Scientist: A phenylalanine stands out on a helix of our target, the sulfurtransferase complex subunit TusD from Alteromonadaceae. The binder is a nanobody.

The target sequence is: MSRYSVLVTSPPYDNDRASRALAFCHHLLADGQEIEQIFFYQAGIYNAMPQMNPPNDEVNIYQAWCDLKLKAQTSLRVCMTAGDKRGVTGTGEDKAFEHTGLSDFFTSLHQCEHLVQF

The starting design is: QVQLVESGGGLVQAGGSLRLSCAASGFTGPTFATAWFRRAPGKEREFVAAIRVESDSTYYTDSVKGRFTISRDHAKNTVSLQMNSLRPEDTAVYYCARVGLDEDSPYPLYKIYWGQGTRVTVSA

The two are predicted to dock like this:
Amino acid sequence: MSRYSVLVTSPPYDNDRASRALAFCHHLLADGQEIEQIFFYQAGIYNAMPQMNPPNDEVNIYQAWCDLKLKAQTSLRVCMTAGDKRGVTGTGEDKAFEHTGLSDFFTSLHQCEHLVQF
Amino acid sequence: QVQLVESGGGLVQAGGSLRLSCAASGFTGPTFATAWFRRAPGKEREFVAAIRVESDSTYYTDSVKGRFTISRDHAKNTVSLQMNSLRPEDTAVYYCARVGLDEDSPYPLYKIYWGQGTRVTVSA
Repeated sequence: MSRYSVLVTSPPYDNDRASRALAFCHHLLADGQEIEQIFFYQAGIYNAMPQMNPPNDEVNIYQAWCDLKLKAQTSLRVCMTAGDKRGVTGTGEDKAFEHTGLSDFFTSLHQCEHLVQF
Repeated sequence: QVQLVESGGGLVQAGGSLRLSCAASGFTGPTFATAWFRRAPGKEREFVAAIRVESDSTYYTDSVKGRFTISRDHAKNTVSLQMNSLRPEDTAVYYCARVGLDEDSPYPLYKIYWGQGTRVTVSA
């Protein structure tokens, strides 16, 4: 059993990296591994926007992260500075993502054997 | 054969300064970040400072902000921590850490490499 930090720097829908990160996280759980945190940074913070409304034949990436959080009982964290810079600030009623800083990322990272970046 | 070697620890009076250095050798893959952590007696190891290799952006825990400065010397492959206005609460073993590519796995899997630590003692 290994403990992972997952870093997401890619936006949803412009490429398949966010979808690959979701698939990777599901494979970790199926393999009996632990996910310490999933941290969204740079353009990755757009994954945390609850207003995403894709066509019916596409995955709702926001909802997919929320479902993963419940299944894995892990933390979804968004860089507050990157979010503020880009206009992505947590809405008052949506608590799915914790807005925090990179010092928390590094604090949790030292508890992990691995870091994977998407 | 990868190695991280810290130096510069020692005894200093409160209000004084120390400069820690960390020399890296044997790393062949990309590095995500280098960082300093510390462990005070009876405490858990805690994050102190980090520098992102791609941007040289720096990050600090709140208790050291404005007093400590992390920097890199690309030519010497070293990272340093300048510690000013030291307090007794800064007494700890300081560890250099490198978040680097795991040579046994495909990119982008990183792992954390640790130095052996250097002791810093700040007397009242």

How does the nanobody meet that ring?

Colleague: Nothing here comes from an experiment, as every structure and outcome is predicted. Numbering runs sequentially along each chain, with no antibody scheme. The ring is target F106, surrounded by binder F32, A33, F47 and A50. Nearby, framework residues F37 and W114 rest against target H110, while the binder's CDR3 loop follows the target strand around L115.

Scientist: What happens with T31S/R52I, in CDR1 and CDR2?

Colleague: Neither original residue has a steady contact with the target. The design ranks better and becomes the running best. I52 lies against target L102 and F106, while S31 makes no lasting contact. A hydrophobic side chain probably suits that patch better than a charged one, though the effects of the two replacements are not separated.

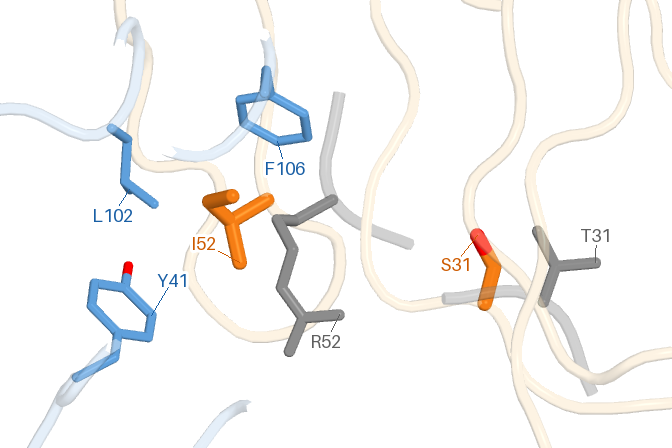
T31S/R52I is shown near target Y41, L102 and F106, with old side chains gray, new ones orange and target residues blue. The close-ups each come from a single predicted structure, whose polar contacts are dashed; the text follows the consensus of the predictions, so the two can differ.

Scientist: Binder A33, in CDR1, touches target F106. How does A33E fare?

Colleague: It is predicted to bind far more weakly, so alanine stays. E33 still touches target F106 and hydrogen bonds to target H110, but the nanobody shifts position. Fitting a larger, charged group beside the ring probably costs more than the bond returns.

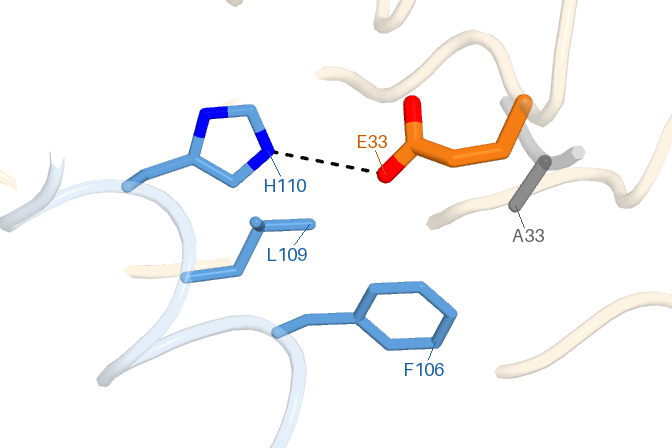
A33E is shown with target F106, L109 and H110.

Scientist: Its neighbor F32 sits against target L7, Y41 and F105. What about F32L?

Colleague: The design ranks about the same, and the running best keeps phenylalanine. Leucine leans on target Q117 instead, and the backbone of binder Y60 gains a hydrogen bond to target S103. In this setting, the gains may offset the losses.

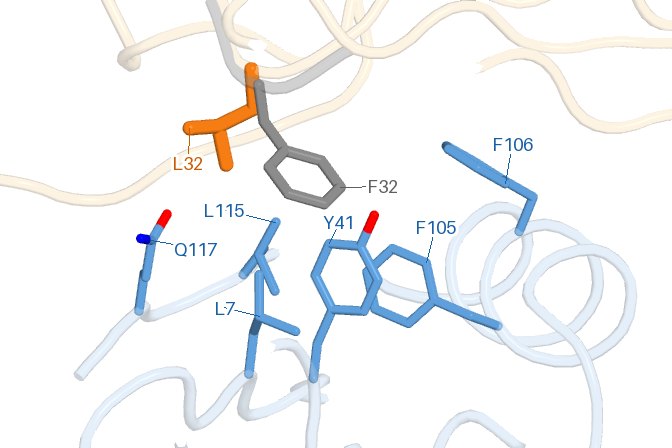
F32L is shown with target L7, Y41, F105 and Q117.

Scientist: And D102L/P108N, in CDR3?

Colleague: Neither old residue touches the target consistently. This design is expected to be a stronger binder, and both replacements are carried forward. N108 makes a backbone-to-backbone hydrogen bond with target Q117, and binder Y110 also gains a bond to that glutamine. The new leucine only grazes target H114. The loop plausibly fits the strand better, but neither replacement can take the credit alone.

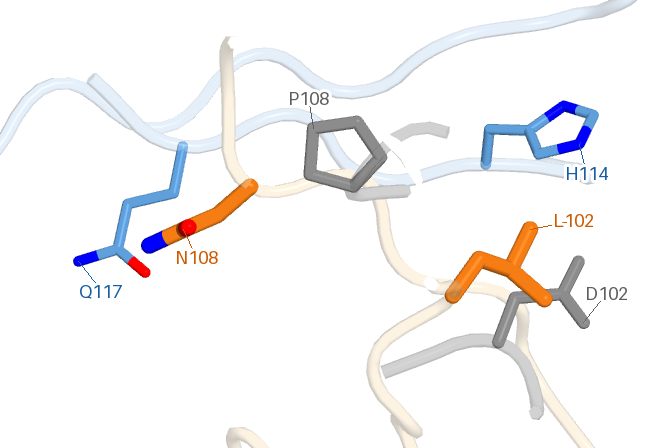
D102L/P108N is shown with target H114 and Q117.

Scientist: What does Y59N/Y110G do?

Colleague: Y59, in CDR2, hydrogen bonds to target Y41 and touches target L102. Y110, in CDR3, lies against target L115, pairs with its backbone and bonds to target Q117. The design ranks worse and is set aside. N59 keeps the leucine contact but bonds to the backbone of target S103 instead, while G110 retains only the backbone pairing. Losing the tyrosines' side-chain interactions is a likely cause, in unknown proportions.

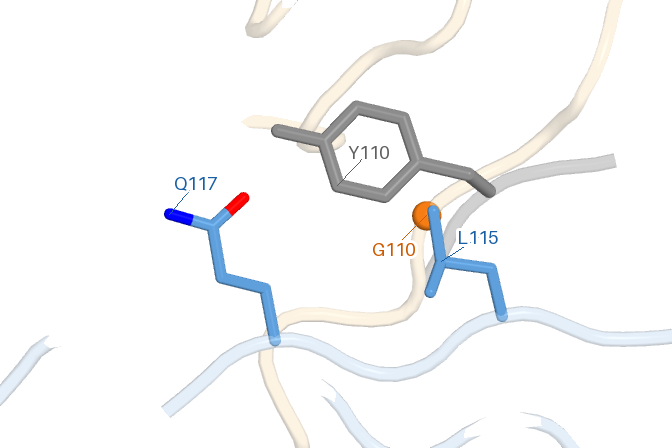
Y110G is shown with target L115 and Q117.

Scientist: Binder E54, in CDR2, just brushes target Q42. Does E54T matter?

Colleague: Predicted binding is essentially unchanged, so E54 remains. Threonine has no steady partner on the target, which suggests that this peripheral position contributes little with either side chain.

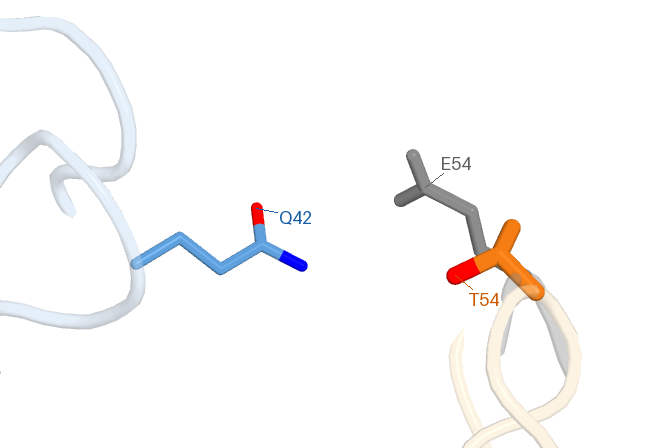
E54T is shown with target Q42.

Scientist: V99, at the start of CDR3, now rests on target L115. What comes of V99T?

Colleague: It is predicted to bind more tightly and becomes the running best. Threonine hardly reaches target L115, but binder I112 gains a backbone-to-backbone hydrogen bond with target E113. Exchanging a methyl for a hydroxyl may let the loop settle along the strand, although threonine's own contacts do not explain the gain.

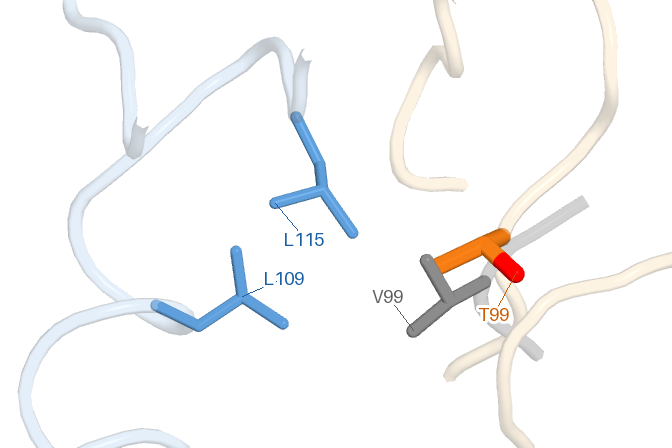
V99T is shown with target L109 and L115.

Scientist: How about F32Q/A35V, in CDR1?

Colleague: In the running best, F32 nestles among target L7, F105 and L115, and A35 grazes target F106. A weaker binder is expected, so neither replacement is kept. V35 makes fuller contact with target F106, but binder A33 loses its hold on that ring, and Q32 merely brushes target Q117. A polar amide is probably a poor substitute in the hydrophobic patch, though valine may contribute too.

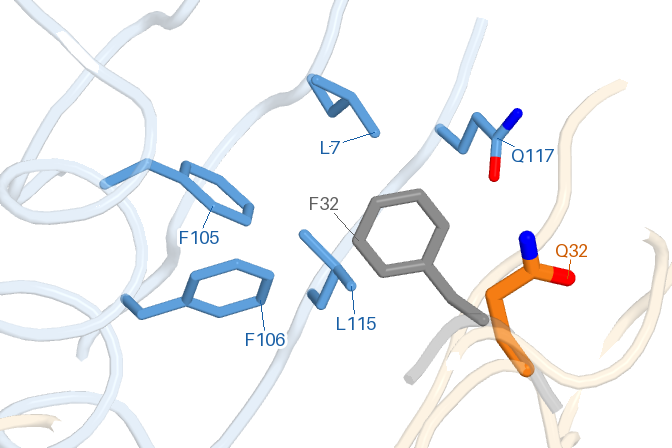
F32Q is shown with target L7, F105, L115 and Q117.

Scientist: And K111N/I112L, in CDR3?

Colleague: K111 lightly touches target E113 and H114, while I112 contacts target L109 and E113 and pairs with the latter's backbone. This one ranks worse, leaving the running best unchanged. N111 hydrogen bonds to target H114, and L112 lies against target L109 and H110, but the backbone pairing is gone. That loss may outweigh the new contacts, whichever replacement causes it.

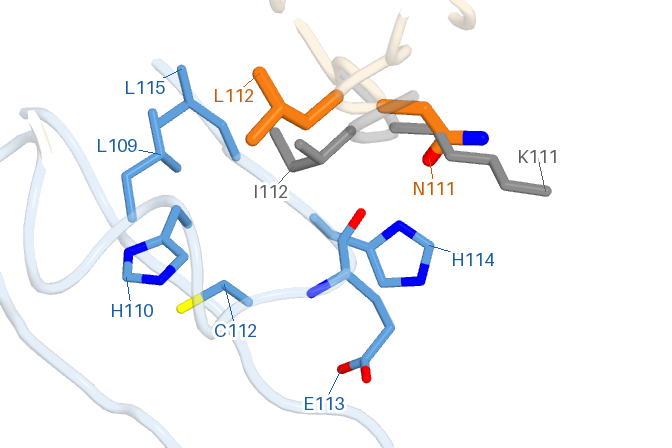
K111N/I112L is shown with target L109, H110, E113 and H114.

Scientist: What does F32L do in the present running best, where the ring meets target L7, F105 and L115?

Colleague: Here it is predicted to bind more weakly, and F32 stays. Leucine only skims target L7, L115 and Q117, and binder Y60 loses its backbone bond to target S103. The same replacement is neutral in the earlier design, so context matters. With CDR3 altered, the patch may depend more on the reach of the larger ring.

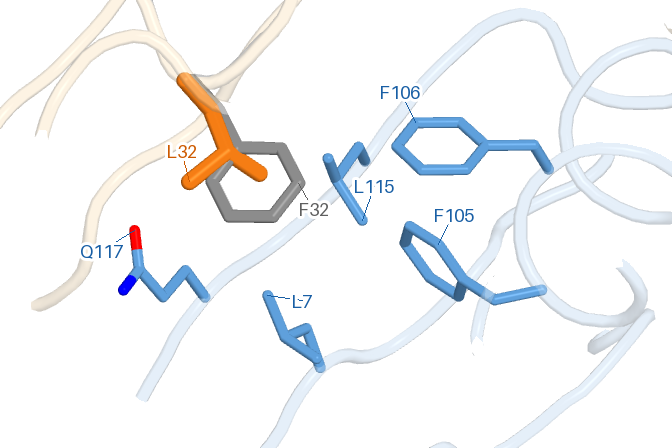
F32L is shown with target L7, F105, L115 and Q117.

Scientist: Binder Y110 engages target L115 and Q117. What happens with Y110K?

Colleague: The design ranks far worse and is dropped. Lysine keeps the backbone pairing and side-chain contact with target L115, and even a hydrogen bond to target Q117, so its own contacts do not explain the fall. Elsewhere, binder F32 loses target L115 and binder Y107 loses target V116. Perhaps the tyrosine ring organizes the surrounding packing in a way that a flexible, charged chain cannot.

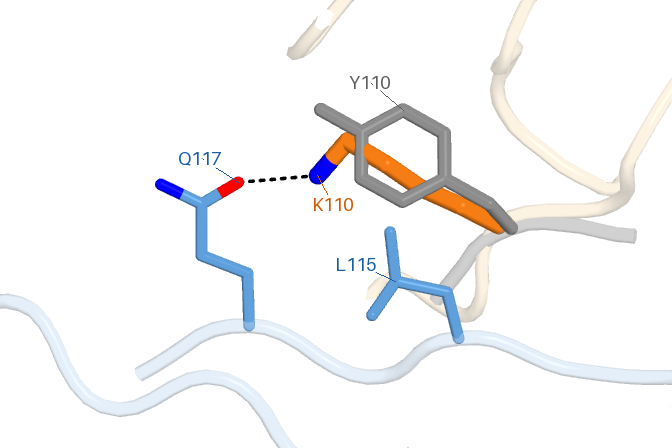
Y110K is shown with target L115 and Q117.

Scientist: I52R/N108P restores two starting residues. How does it compare?

Colleague: I52 now rests on target Y41, and N108 holds target Q117 through backbone pairing and further hydrogen bonding. The design is expected to be a weaker binder, so I52 and N108 remain. Arginine only grazes target Y41 and F106. Proline touches target Q117 and keeps the backbone pairing, but the additional bonding disappears, as do the bonds from binder Y59 to target Y41 and binder Y110 to target Q117. These losses are a plausible cause, and either replacement could be responsible.

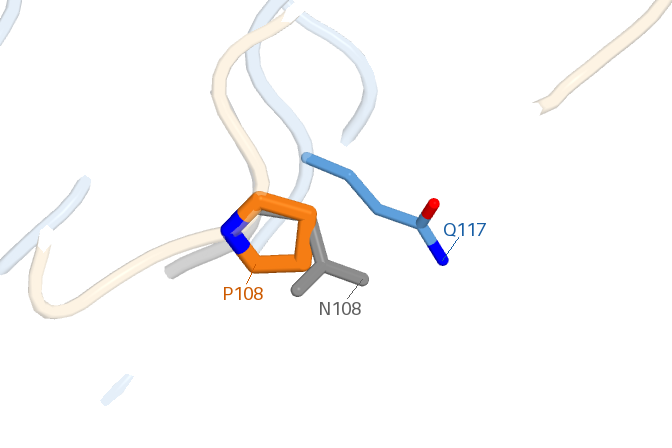
N108P is shown with target Q117.

Scientist: Y110H puts a different ring where tyrosine meets target L115 and Q117. What is the result?

Colleague: It is predicted to bind much more weakly, and tyrosine is retained. Histidine preserves the packing and backbone pairing with target L115 but lacks the bond to target Q117. Since lysine keeps such a bond and also fares badly, tyrosine's broad, uncharged ring probably matters beyond its hydroxyl.

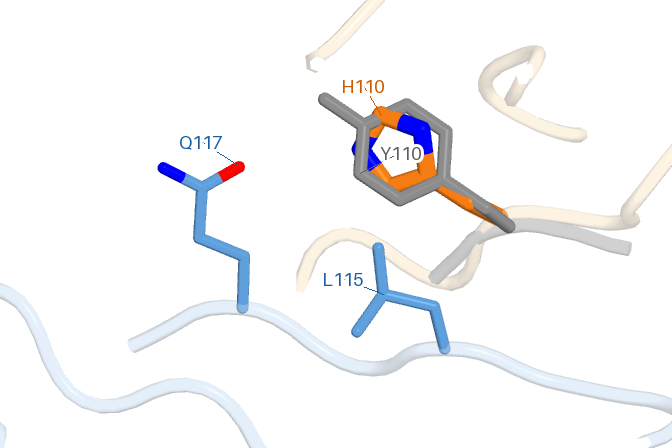
Y110H is shown with target L115 and Q117.

Scientist: What about F32V/A35F, which moves a phenylalanine along CDR1?

Colleague: Beforehand, F32 contacts target L7, F105 and L115, and A35 scarcely reaches target F106. The result ranks far worse and is not kept. F35 presses against target F106 and L109, while V32 retains only target L115. The added ring apparently cannot make up for the missing one, and its bulk may cause trouble of its own.

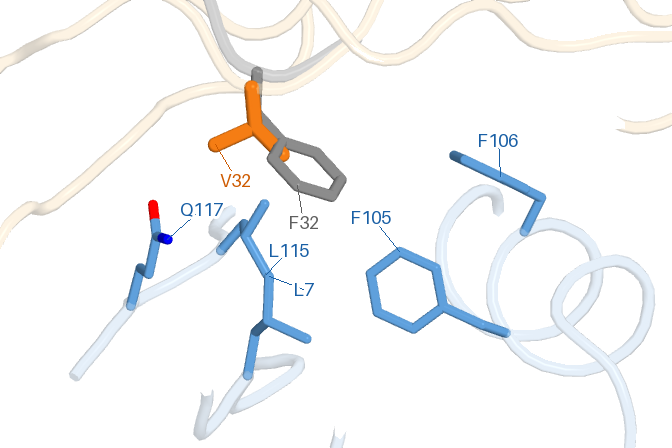
F32V is shown with target L7, F105 and L115.

Scientist: How does L109S/I112K fare, in CDR3?

Colleague: Binder L109 lies on target H114, while I112 touches target L109 and pairs with the backbone of target E113. A much weaker binder is expected, so the running best stands. Serine only brushes target L115 and V116. Lysine touches target L109 and H110 and bonds to their backbones and that of target C112, but the pairing with target E113 is lost. The new bonds probably cannot repay the loss of hydrophobic side chains and strand pairing.

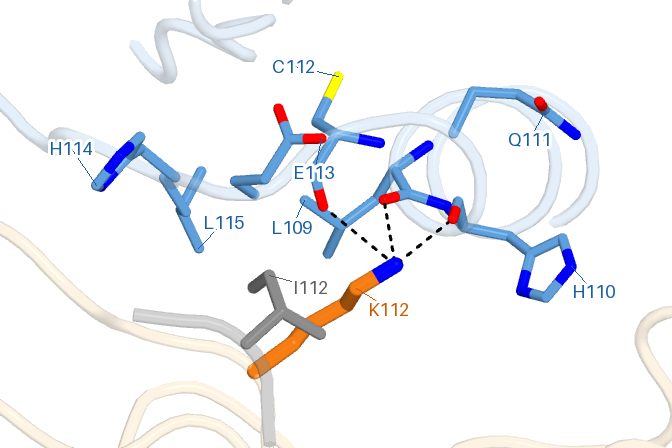
I112K is shown with target L109, H110, C112 and E113.

Scientist: And L109V/Y110R, where the leucine meets target H114 and the tyrosine meets target L115 and Q117?

Colleague: That design is predicted to bind far more weakly and is discarded. Valine contacts target H114 and V116. Arginine holds on to target L115 but not Q117, and binder N108 loses its backbone pairing with that glutamine. The single replacements of Y110 make arginine the likelier cause, though valine is not tested alone.

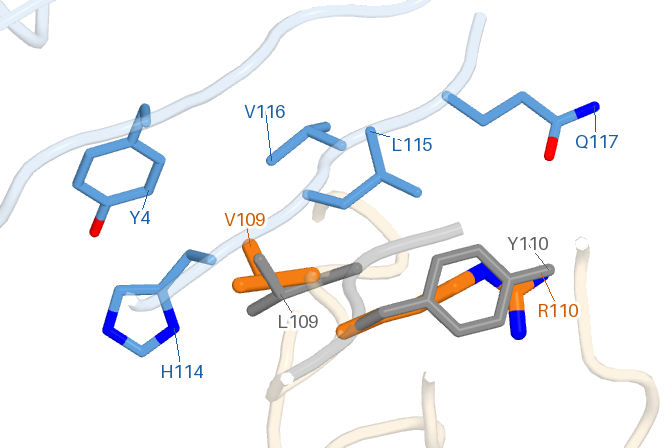
L109V/Y110R is shown with target H114, L115, V116 and Q117.

Scientist: What follows from F32I/I112T?

Colleague: F32 starts among target L7, F105 and L115, and I112 against target L109 and E113. The design ranks far worse, and both original residues stay. I32 reaches both leucines of its patch but misses target F105, while T112 keeps only faint contacts and no backbone pairing. Smaller side chains likely loosen both regions, though their shares are unknown.

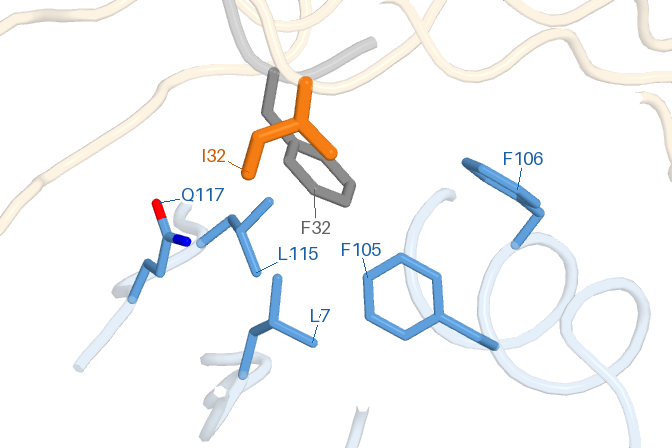
F32I is shown with target L7, F105 and L115.

Scientist: F32 occupies that same patch, and A50, in CDR2, touches target F106. What does F32S/A50M do?

Colleague: It is expected to be a far weaker binder and is not carried forward. Serine has no steady target contact. Methionine touches target F106, but binder A33 and F37 lose that ring, and binder F47 loses target S103. Serine probably leaves the patch unfilled, while methionine may crowd its neighbors away.

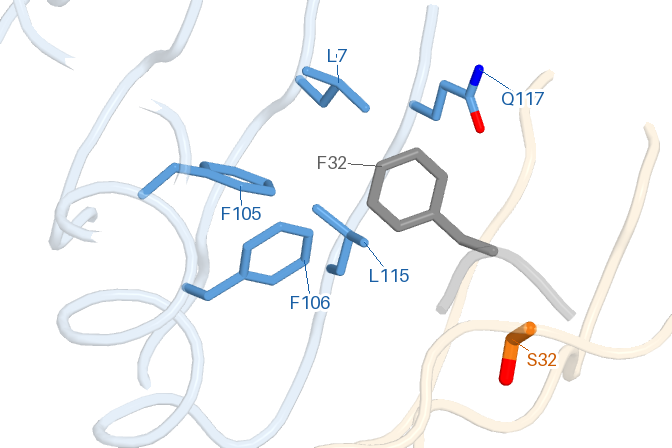
F32S is shown with target L7, F105, F106 and L115.

Scientist: Which design is best overall?

Colleague: The one carrying T31S/R52I/V99T/D102L/P108N. It ranks far better than the start, and its interface is predicted with confidence.

Its sequence is: QVQLVESGGGLVQAGGSLRLSCAASGFTGPSFATAWFRRAPGKEREFVAAIIVESDSTYYTDSVKGRFTISRDHAKNTVSLQMNSLRPEDTAVYYCARTGLLEDSPYNLYKIYWGQGTRVTVSA

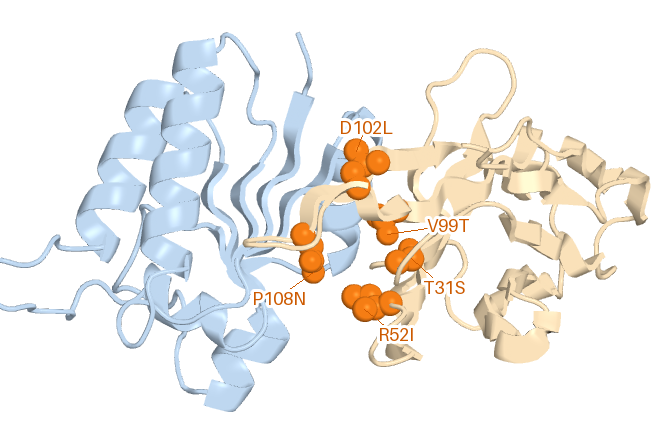
The whole final complex is shown with the target pale blue, the binder pale orange and side chains that differ from the start as orange spheres.

Scientist: So what does this target want from a binder?

Colleague: The predictions favor hydrophobic cover over the helix, together with backbone pairing along the strand. Around target F106, that means small binder residues at A33 and A50, flanked by aromatic F37 and F47, with W114 against target H110. Hydrophobic I52 and hydrogen-bonding Y59 of the binder meet target Y41. At binder position 32, no tested alternative improves on phenylalanine for reaching target L7, F105 and L115.

Along the strand, the favored CDR3 pairs N108, Y110 and I112 with the backbones of target Q117, L115 and E113, respectively. Tyrosine at binder position 110 is the clearest preference, and threonine is favored over valine at 99. The support for binder I52, Y59, N108, L109, I112 and A50 is less direct, because it comes from paired replacements.

The predictions argue against charge or crowding beside target F106, smaller or polar side chains at binder position 32, and any of the tested substitutes for binder Y110. They also suggest that a new hydrogen bond is a poor trade when it costs hydrophobic packing or strand pairing.